The binder covered a largely helical face of a type II toxin-antitoxin system RelE/ParE family toxin from an Alcanivorax bacterium, a surface where tyrosines and small nonpolar side chains lay beside a run of acidic ones. The binder was an antibody Fv, numbered here sequentially along each chain. Nothing was measured at the bench: all structures and outcomes were computed predictions.

Target sequence: MAFYKLTEEAAEDLASIYYFGVVNFGSTLADTYVDGLEKRFEQIGRAPELYPAIEHVMAGYRLSVYRRHSIYFRLT

Starting Fv: VH: QVQLQQPGAELVKPGASVKLSCKASGYTSKRLQYHWVKQRPGRGLEWIGRIYVKYGGTKYNEKFKSKATLTVDKPSSTAYMQLSSLTSEDSAVYYCARGNLRTQILFEYWGQGTTLTVSS VL: QAVVTQESALTTSPGETVTLTCRSSTGAVTTSNLPNWVQEKPDHLFTGLIGGTSNRIPGVPARFSGSLIGDKAALTITGAQTEDEAIYFCALYFNNLDVFGGGTKLTVL

Backbone model:
């Protein structure tokens, strides 16, 4: 079972992404997009090594790109 | 039926902190958020901030950013607002409201409000 | 800081149609402002009516409707009833903030 935890900043960002989606694209598309982001969070938690390290930008971090958003994460 | 239960009154001394509760009953989902609202006599309603239930993401009115802290305890379906460094300006009725951004209905259910009195 | 302005008071009669408005200091109100309407009855009884401009909350009487009229959000009560005497607040969303209007006291005589 893969577990993940959002920082406070990431949780705020996710809420803002959802607000933007609902306001501009409607609830159905916003739900689909955020559900997709959550699935990507689960995939990252399961196999973080599948995503490239970005040591030269943020030491200890890796990057996953989901559609129009970048997910910066680290292993704990 | 969704109901939001708040304590009716709190009496506290200046300089102290208080943690106000808002216990929800009934249906829950992953897209819910709680809002906190301040009402003083003759002054209408001031939005304090909101918290997203699933991940705890918060946003605050800048006026309250150093005054209020919002949290949620998901197992008990209880939202909390802590107010710190209390002064007489904090004496007011405080409401919680719950909404669902999916429907764009942000203030669907309301608690009965907690009357906070800050008295020396 | 955005200011949301509502009529201070309106008077109507049973059976009449009355419209309450909600104006933004930043410009025209659009659906992106997520207009919400809330009713306050005596003894601090708050009830949601409408969100997302026109989405009526289940259980709210059909005589309540929401819309955009010109540059404002509007709450229309078609066939006002005596129990509709209350204070009505609108709330508008502005990039991470919700702002309440000052409230309109509706008297039904």
């Amino acid at each position: 079972m893969a577990f993940y935890k959002l920082t406070e900043e990431a949780a705020e960002d996710l809420a803002s992404i959802y607000y933007f989606g609902v306001v501009n694209f409607g609830s159905t598309l916003a739900d689909t997009y955020v559900d997709g982001l959550e699935k990507r969070f689960e995939q990252i938690g399961r196999a973080p090594e599948l995503y490239p390290a970005i040591e030269h930008v943020m030491a200890g971090y890796r990057l996953s790109v989901y559609r129009r958003h970048s997910i910066y994460f680290r292993l704990t | 039926q969704v109901q939001l239960q708040q304590p009716g009154a709190e009496l506290v001394k200046p300089g102290a902190s208080v943690k106000l509760s808002c216990k929800a009953s009934g249906y829950t989902s992953k897209r819910l958020q709680y809002h906190w609202v301040k009402q003083r006599p003759g002054r209408g309603l001031e939005w304090i901030g909101r918290i997203y239930v699933k991940y705890g993401g918060t946003k605050y009115n800048e006026k309250f950013k150093s005054k209020a802290t919002l949290t949620v305890d998901k197992p008990s379906s209880t939202a909390y607002m802590q107010l710190s460094s209390l002064t007489s300006e904090d004496s007011a009725v405080y409401y919680c409201a719950r909404g669902n951004l999916r429907t764009q209905i942000l203030f669907e259910y309301w608690g009965q409000g907690t009357t906070l009195t800050v008295s020396s | 800081q955005a200011v949301v302005t509502q009529e201070s008071a309106l008077t109507t009669s049973p059976g009449e149609t009355v419209t309450l408005t909600c104006r933004s200091s930043t410009g025209a109100v659009t659906t992106s402002n997520l207009p919400n309407w809330v009713q306050e009855k005596p003894d601090h009884l708050f009830t949601g009516l409408i969100g997302g401009t026109s989405n009526r909350i289940p259980g709210v009487p059909a005589r309540f409707s929401g819309s955009l009229i010109g540059d404002k959000a509007a709450l229309t009560i078609t066939g006002a009833q005596t129990e509709d005497e209350a204070i009505y607040f609108c709330a508008l969303y502005f990039n991470n903030l919700d702002v309440f209007g000052g409230g309109t006291k509706l008297t039904v005589l």

At the start, heavy-chain K30, R31, K54 and R102 formed salt bridges with the target's acidic patch of D31, D35 and E38. Heavy-chain R50 and L101 and light-chain Y93 gathered around target Y19. Each mutant was compared with the baseline, the best design up to that point.

The first mutant combined heavy-chain Y55N, K59R and L101N. Y55 had hydrogen-bonded to target Y4 and E38 and packed against L6, L14 and E38. K59 had grazed target S16, and L101 had rested on Y18, Y19 and V22. The mutant scored below the baseline. No reliable pose emerged, so lost nonpolar contact was only a possible explanation, and no single change could be blamed.

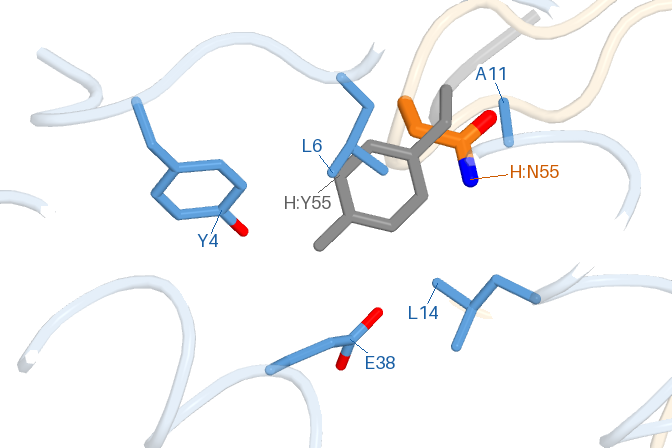
Heavy-chain Y55N near target Y4, L6, L14 and E38, with the old side chain gray, the new one orange and target residues blue. These views use one predicted model apiece and draw its polar contacts as dashes; some don't hold up in repeat predictions, and the text doesn't count them.

Heavy-chain Y55K, T58N and R102I came next. Besides Y55, these replaced a threonine hydrogen-bonded to target E12 and an arginine that paired with D31 and made a backbone hydrogen bond to S27. Together they scored far below the baseline. The placement of the Fv was too uncertain to show which loss mattered.

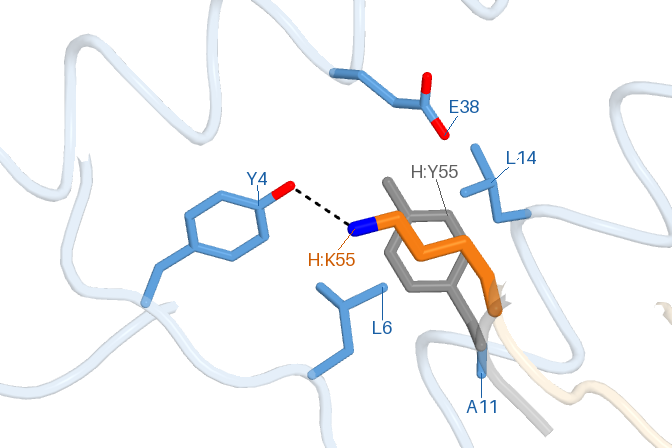
Heavy-chain Y55K with target Y4, L6, A11, L14 and E38.

Heavy-chain R102V, on its own, replaced the CDR-H3 arginine that lay against target D31. It scored below the baseline. Valine kept the backbone bond to target S27 but lost both the salt bridge and the packing at D31, suggesting that a short nonpolar side chain could not reach or complement the aspartate.

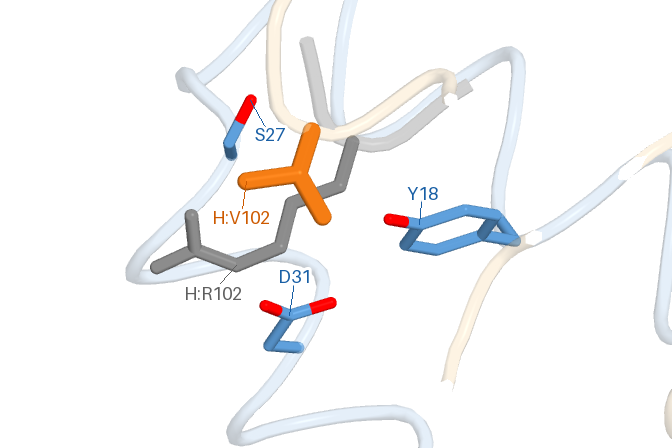
Heavy-chain R102V with target Y18, S27 and D31.

Heavy-chain Y55I removed the CDR-H2 ring that spanned target Y4, L6, L14 and E38. This mutant scored about level with the baseline and was set aside. Isoleucine touched only target L14, and heavy-chain K54 lost its salt bridge to E38. Those polar contacts apparently contributed less than their appearance suggested.

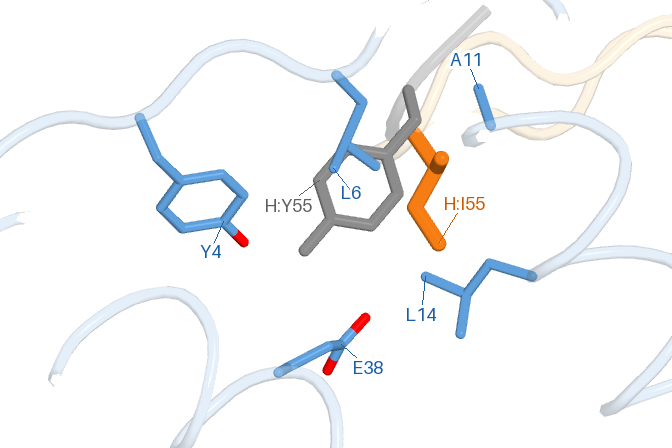
Heavy-chain Y55I beside target Y4, L6, L14 and E38.

Light-chain L34Y enlarged a CDR-L1 residue that had packed against target V23. The result scored below the baseline. Tyrosine reached both Y19 and V23 on the target, and heavy-chain R31 gained a salt bridge to E38, but heavy-chain L101 lost touch with V22. The larger ring may have disturbed the neighboring fit.

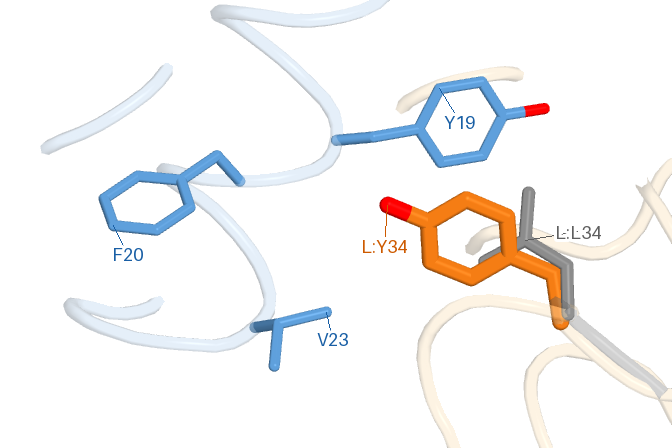
Light-chain L34Y with target Y19, F20 and V23, the old binder overlaid on the new pose.

Another mutant joined heavy-chain R31I, R50Q and Y55I. R31 had bridged to target D31 and D35 while lying on Y18 and V34, R50 had leaned on Y19, and Y55 had sat by L6 and L14. It scored below the baseline, with no dependable pose. Since Y55I alone had been tolerated, suspicion fell on the loss of one or both arginines facing an acidic target.

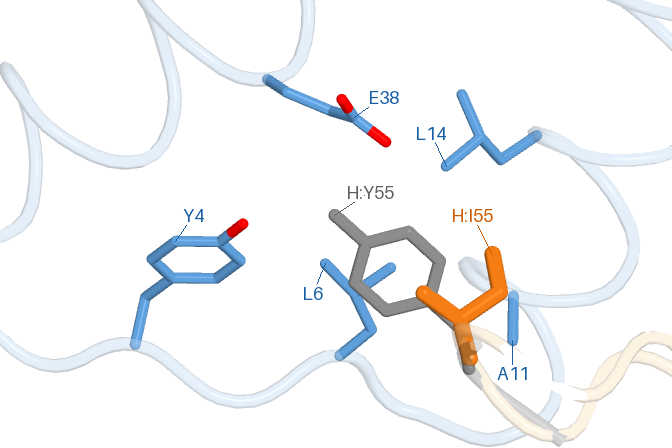
Heavy-chain Y55I with target Y4, L6, L14 and E38, the mutant overlaid on the earlier pose.

Heavy-chain R102H put an imidazole where arginine had paired with target D31 and bonded through the backbone to S27. It scored above the baseline and took its place. Histidine kept the backbone bond, packed against both S27 and D31, and hydrogen-bonded to D31. Heavy-chain Y52 also gained contact with target Y18. Read alongside valine, this suggested that close contact with the aspartate mattered more than a full positive charge.

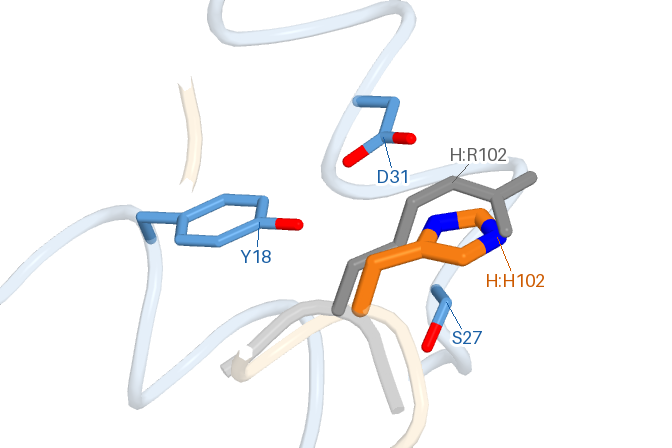
Heavy-chain R102H beside target Y18, S27 and D31.

Heavy-chain H102Y then exchanged the histidine on target S27 and D31 for a larger ring. The two designs scored about the same, and histidine stayed. Tyrosine preserved the packing and the backbone bond but hydrogen-bonded to target T28 instead of D31. Either polar ring seemed to suit the site.

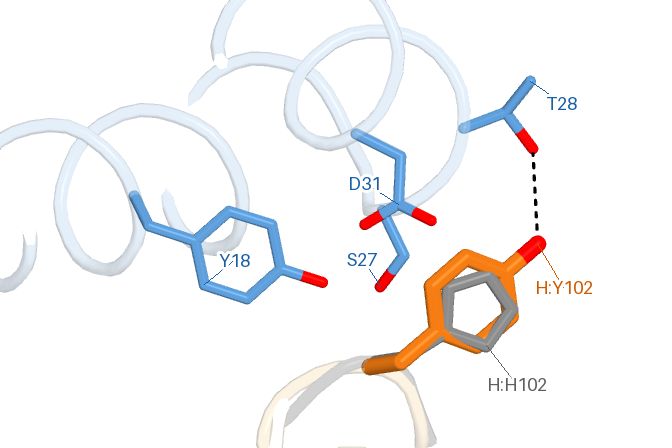
Heavy-chain H102Y with target Y18, S27, T28 and D31.

Heavy-chain Y55K was tried alone, replacing a tyrosine that now touched target A11 as well as Y4, L6, L14 and E38. It scored neither clearly above nor below the baseline and was not kept. Lysine hydrogen-bonded to Y4 and lay along L6 and E38 without forming a salt bridge. Its tolerance here pointed toward T58N, R102I or the combination as the cause of the earlier large drop.

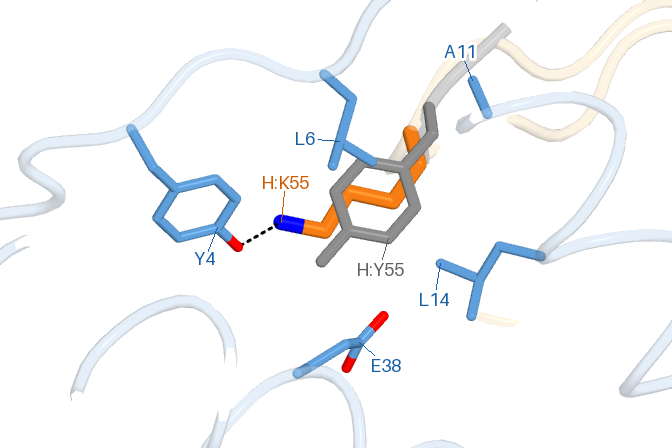
Heavy-chain Y55K among target Y4, L6, A11, L14 and E38.

Heavy-chain K54S, T58H and Q104K were made together. K54 had formed a salt bridge with target E38, T58 only brushed E12 in this baseline, and Q104 had packed against V22. The mutant scored above the baseline, and all three changes were carried forward. Serine scarcely reached E38, histidine packed against and hydrogen-bonded to target E8 while making a backbone bond with E12, and lysine remained on V22. The gain could not be assigned to any one of them, but the salt bridge from position 54 was evidently dispensable.

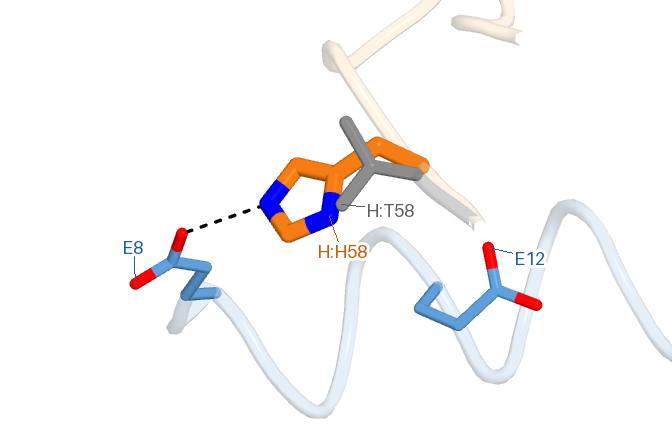
Heavy-chain T58H with target E8 and E12.

Heavy-chain R31K, Y52K and L101S altered three residues around target Y18. R31 had also paired with target D31 and D35, Y52 had covered A15, and L101 had touched Y19 and V22. This combination scored far below the baseline. It gave no trustworthy pose, though putting charged or polar groups against the nonpolar middle of the site was a plausible cost.

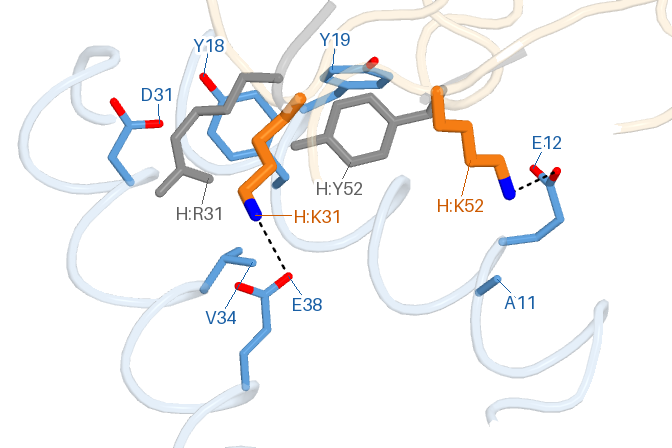
Heavy-chain R31K and Y52K with target residues including Y18, Y19, D31 and V34.

Light-chain D98E lengthened a CDR-L3 residue that had no consistent contact with the target. It scored on a par with the baseline, which stood. Glutamate made no lasting contact either, as might be expected of a conservative change outside the interface.

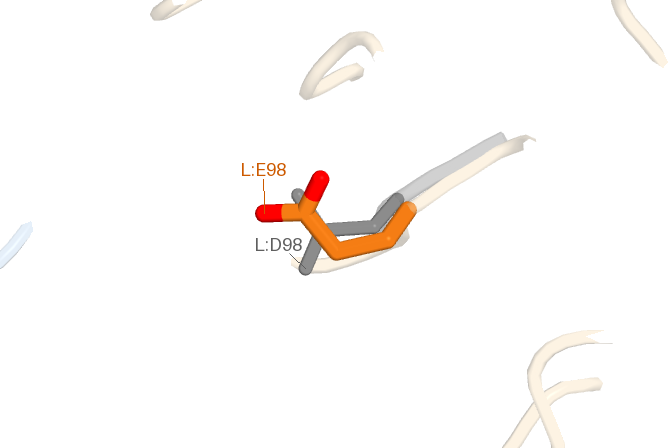
Light-chain D98E, with no target residue near enough to draw.

Heavy-chain H58T restored threonine in place of the histidine that engaged target E8 and E12. The reversion scored much like the baseline, so histidine was retained. Threonine merely skimmed E12. The histidine's contacts therefore seemed to add little, and the earlier gain more likely came from K54S, Q104K or both.

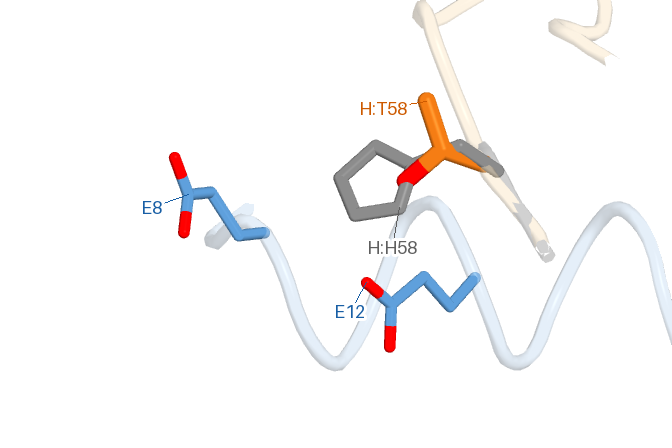
Heavy-chain H58T beside target E8 and E12.

Heavy-chain G57R added a long side chain to a CDR-H2 glycine that lay in faint contact with target A11, E12 and A15. The mutant scored far below the baseline. Arginine found no stable partner, and heavy-chain Y55 lost its packing on target Y4. Those differences hardly explained so large a drop. The loop may have needed glycine's small size or backbone freedom to sit near the helix.

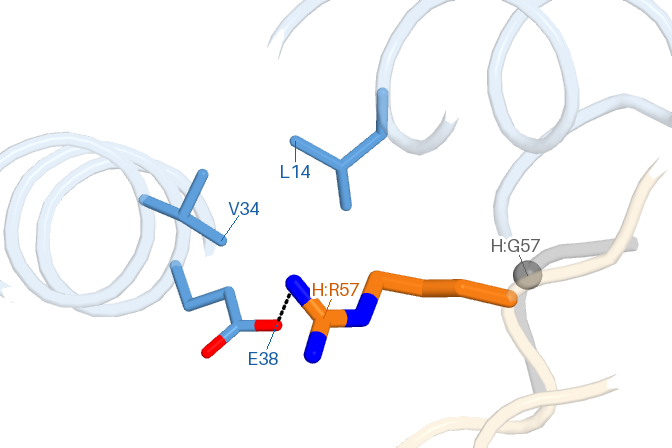
Heavy-chain G57R with target L14, V34 and E38, the old binder overlaid on the new pose.

Heavy-chain Y55E introduced an acid where tyrosine had hydrogen-bonded to target Y4 and E38 and covered L6, A11 and L14. It scored roughly even with the baseline, and tyrosine remained. Glutamate kept the bond to Y4 and contact with L6 and L14, but sat near the like charge of E38. Heavy-chain R31 switched a salt bridge from target D31 to E38, perhaps offsetting that repulsion.

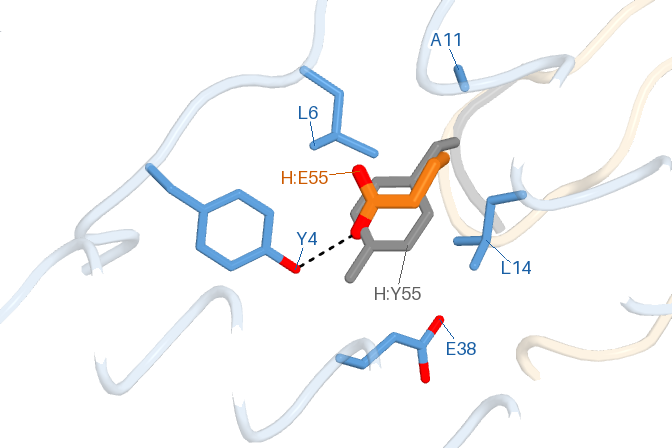
Heavy-chain Y55E near target Y4, L6, L14 and E38.

Heavy-chain S54G was combined with light-chain L34N and Y93S. S54 had been at the fringe of target E38, L34 had packed against V23, and Y93 against Y19 and V23. The baseline held, with the mutant scoring below it. Glycine made no steady contact, and both new light-chain residues hydrogen-bonded to target Y19 while leaving V23. Heavy-chain R50 and L101 also lost packing on target Y19 and V22, respectively. The new hydrogen bonds probably did not repay the lost nonpolar contact, although the changes were not separated.

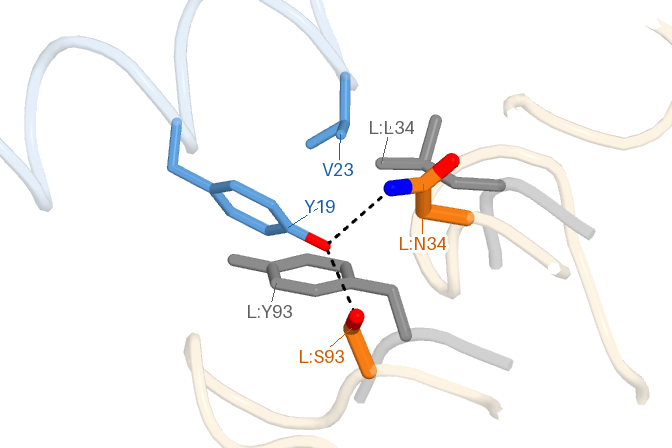
Light-chain Y93S and L34N with target Y19 and V23.

Heavy-chain Y52M replaced the ring lying on target A15 and Y18 with a flexible nonpolar chain. It scored above the baseline and was adopted. Methionine touched only A15, while heavy-chain Q33 gained a hydrogen bond to target Y19 and heavy-chain R31 shifted its packing from D31 to V34. The slimmer side chain may have let its neighbors settle, but similar shifts had accompanied Y55E without benefit, so the contacts did not fully explain the gain.

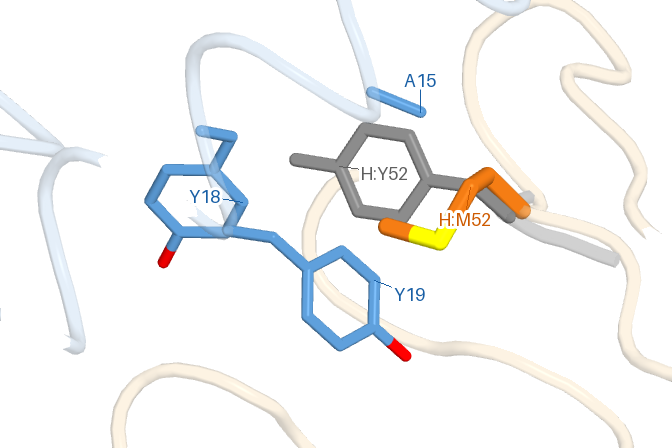
Heavy-chain Y52M with target A15, Y18 and Y19.

That mutant was the best design overall, carrying heavy-chain Y52M, K54S, T58H, R102H and Q104K with the light chain unchanged. It scored far above the starting Fv, and its interface was predicted with moderate confidence.

Final Fv: VH: QVQLQQPGAELVKPGASVKLSCKASGYTSKRLQYHWVKQRPGRGLEWIGRIMVSYGGHKYNEKFKSKATLTVDKPSSTAYMQLSSLTSEDSAVYYCARGNLHTKILFEYWGQGTTLTVSS VL: QAVVTQESALTTSPGETVTLTCRSSTGAVTTSNLPNWVQEKPDHLFTGLIGGTSNRIPGVPARFSGSLIGDKAALTITGAQTEDEAIYFCALYFNNLDVFGGGTKLTVL

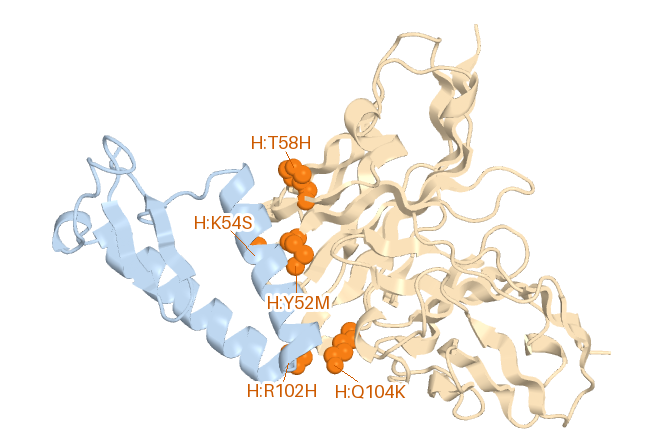
The whole final complex, with the target pale blue, the binder pale orange and the side chains that differ from the start as orange spheres.

For this target, the predictions favored nonpolar cover over A15, Y18, Y19, V22 and V23, supplied by heavy-chain M52 and L101 and light-chain L34 and Y93. At target S27 and D31 they favored a polar ring, histidine or tyrosine, at heavy-chain 102. Basic heavy-chain K30, R31 and R50 faced the target's D35, E38 and E12 in the final model, though neither they nor L101 and light-chain Y93 were tested alone. Heavy-chain 54 and 104 were best kept as serine and lysine, which had arrived together, while heavy-chain 55 and 58 tolerated other side chains despite their visible contacts.

The predictions argued against arginine in place of heavy-chain G57, valine at heavy-chain 102 and a bulky ring at light-chain 34. Combinations that traded the central nonpolar side chains for small polar ones also fared poorly, even where new hydrogen bonds appeared.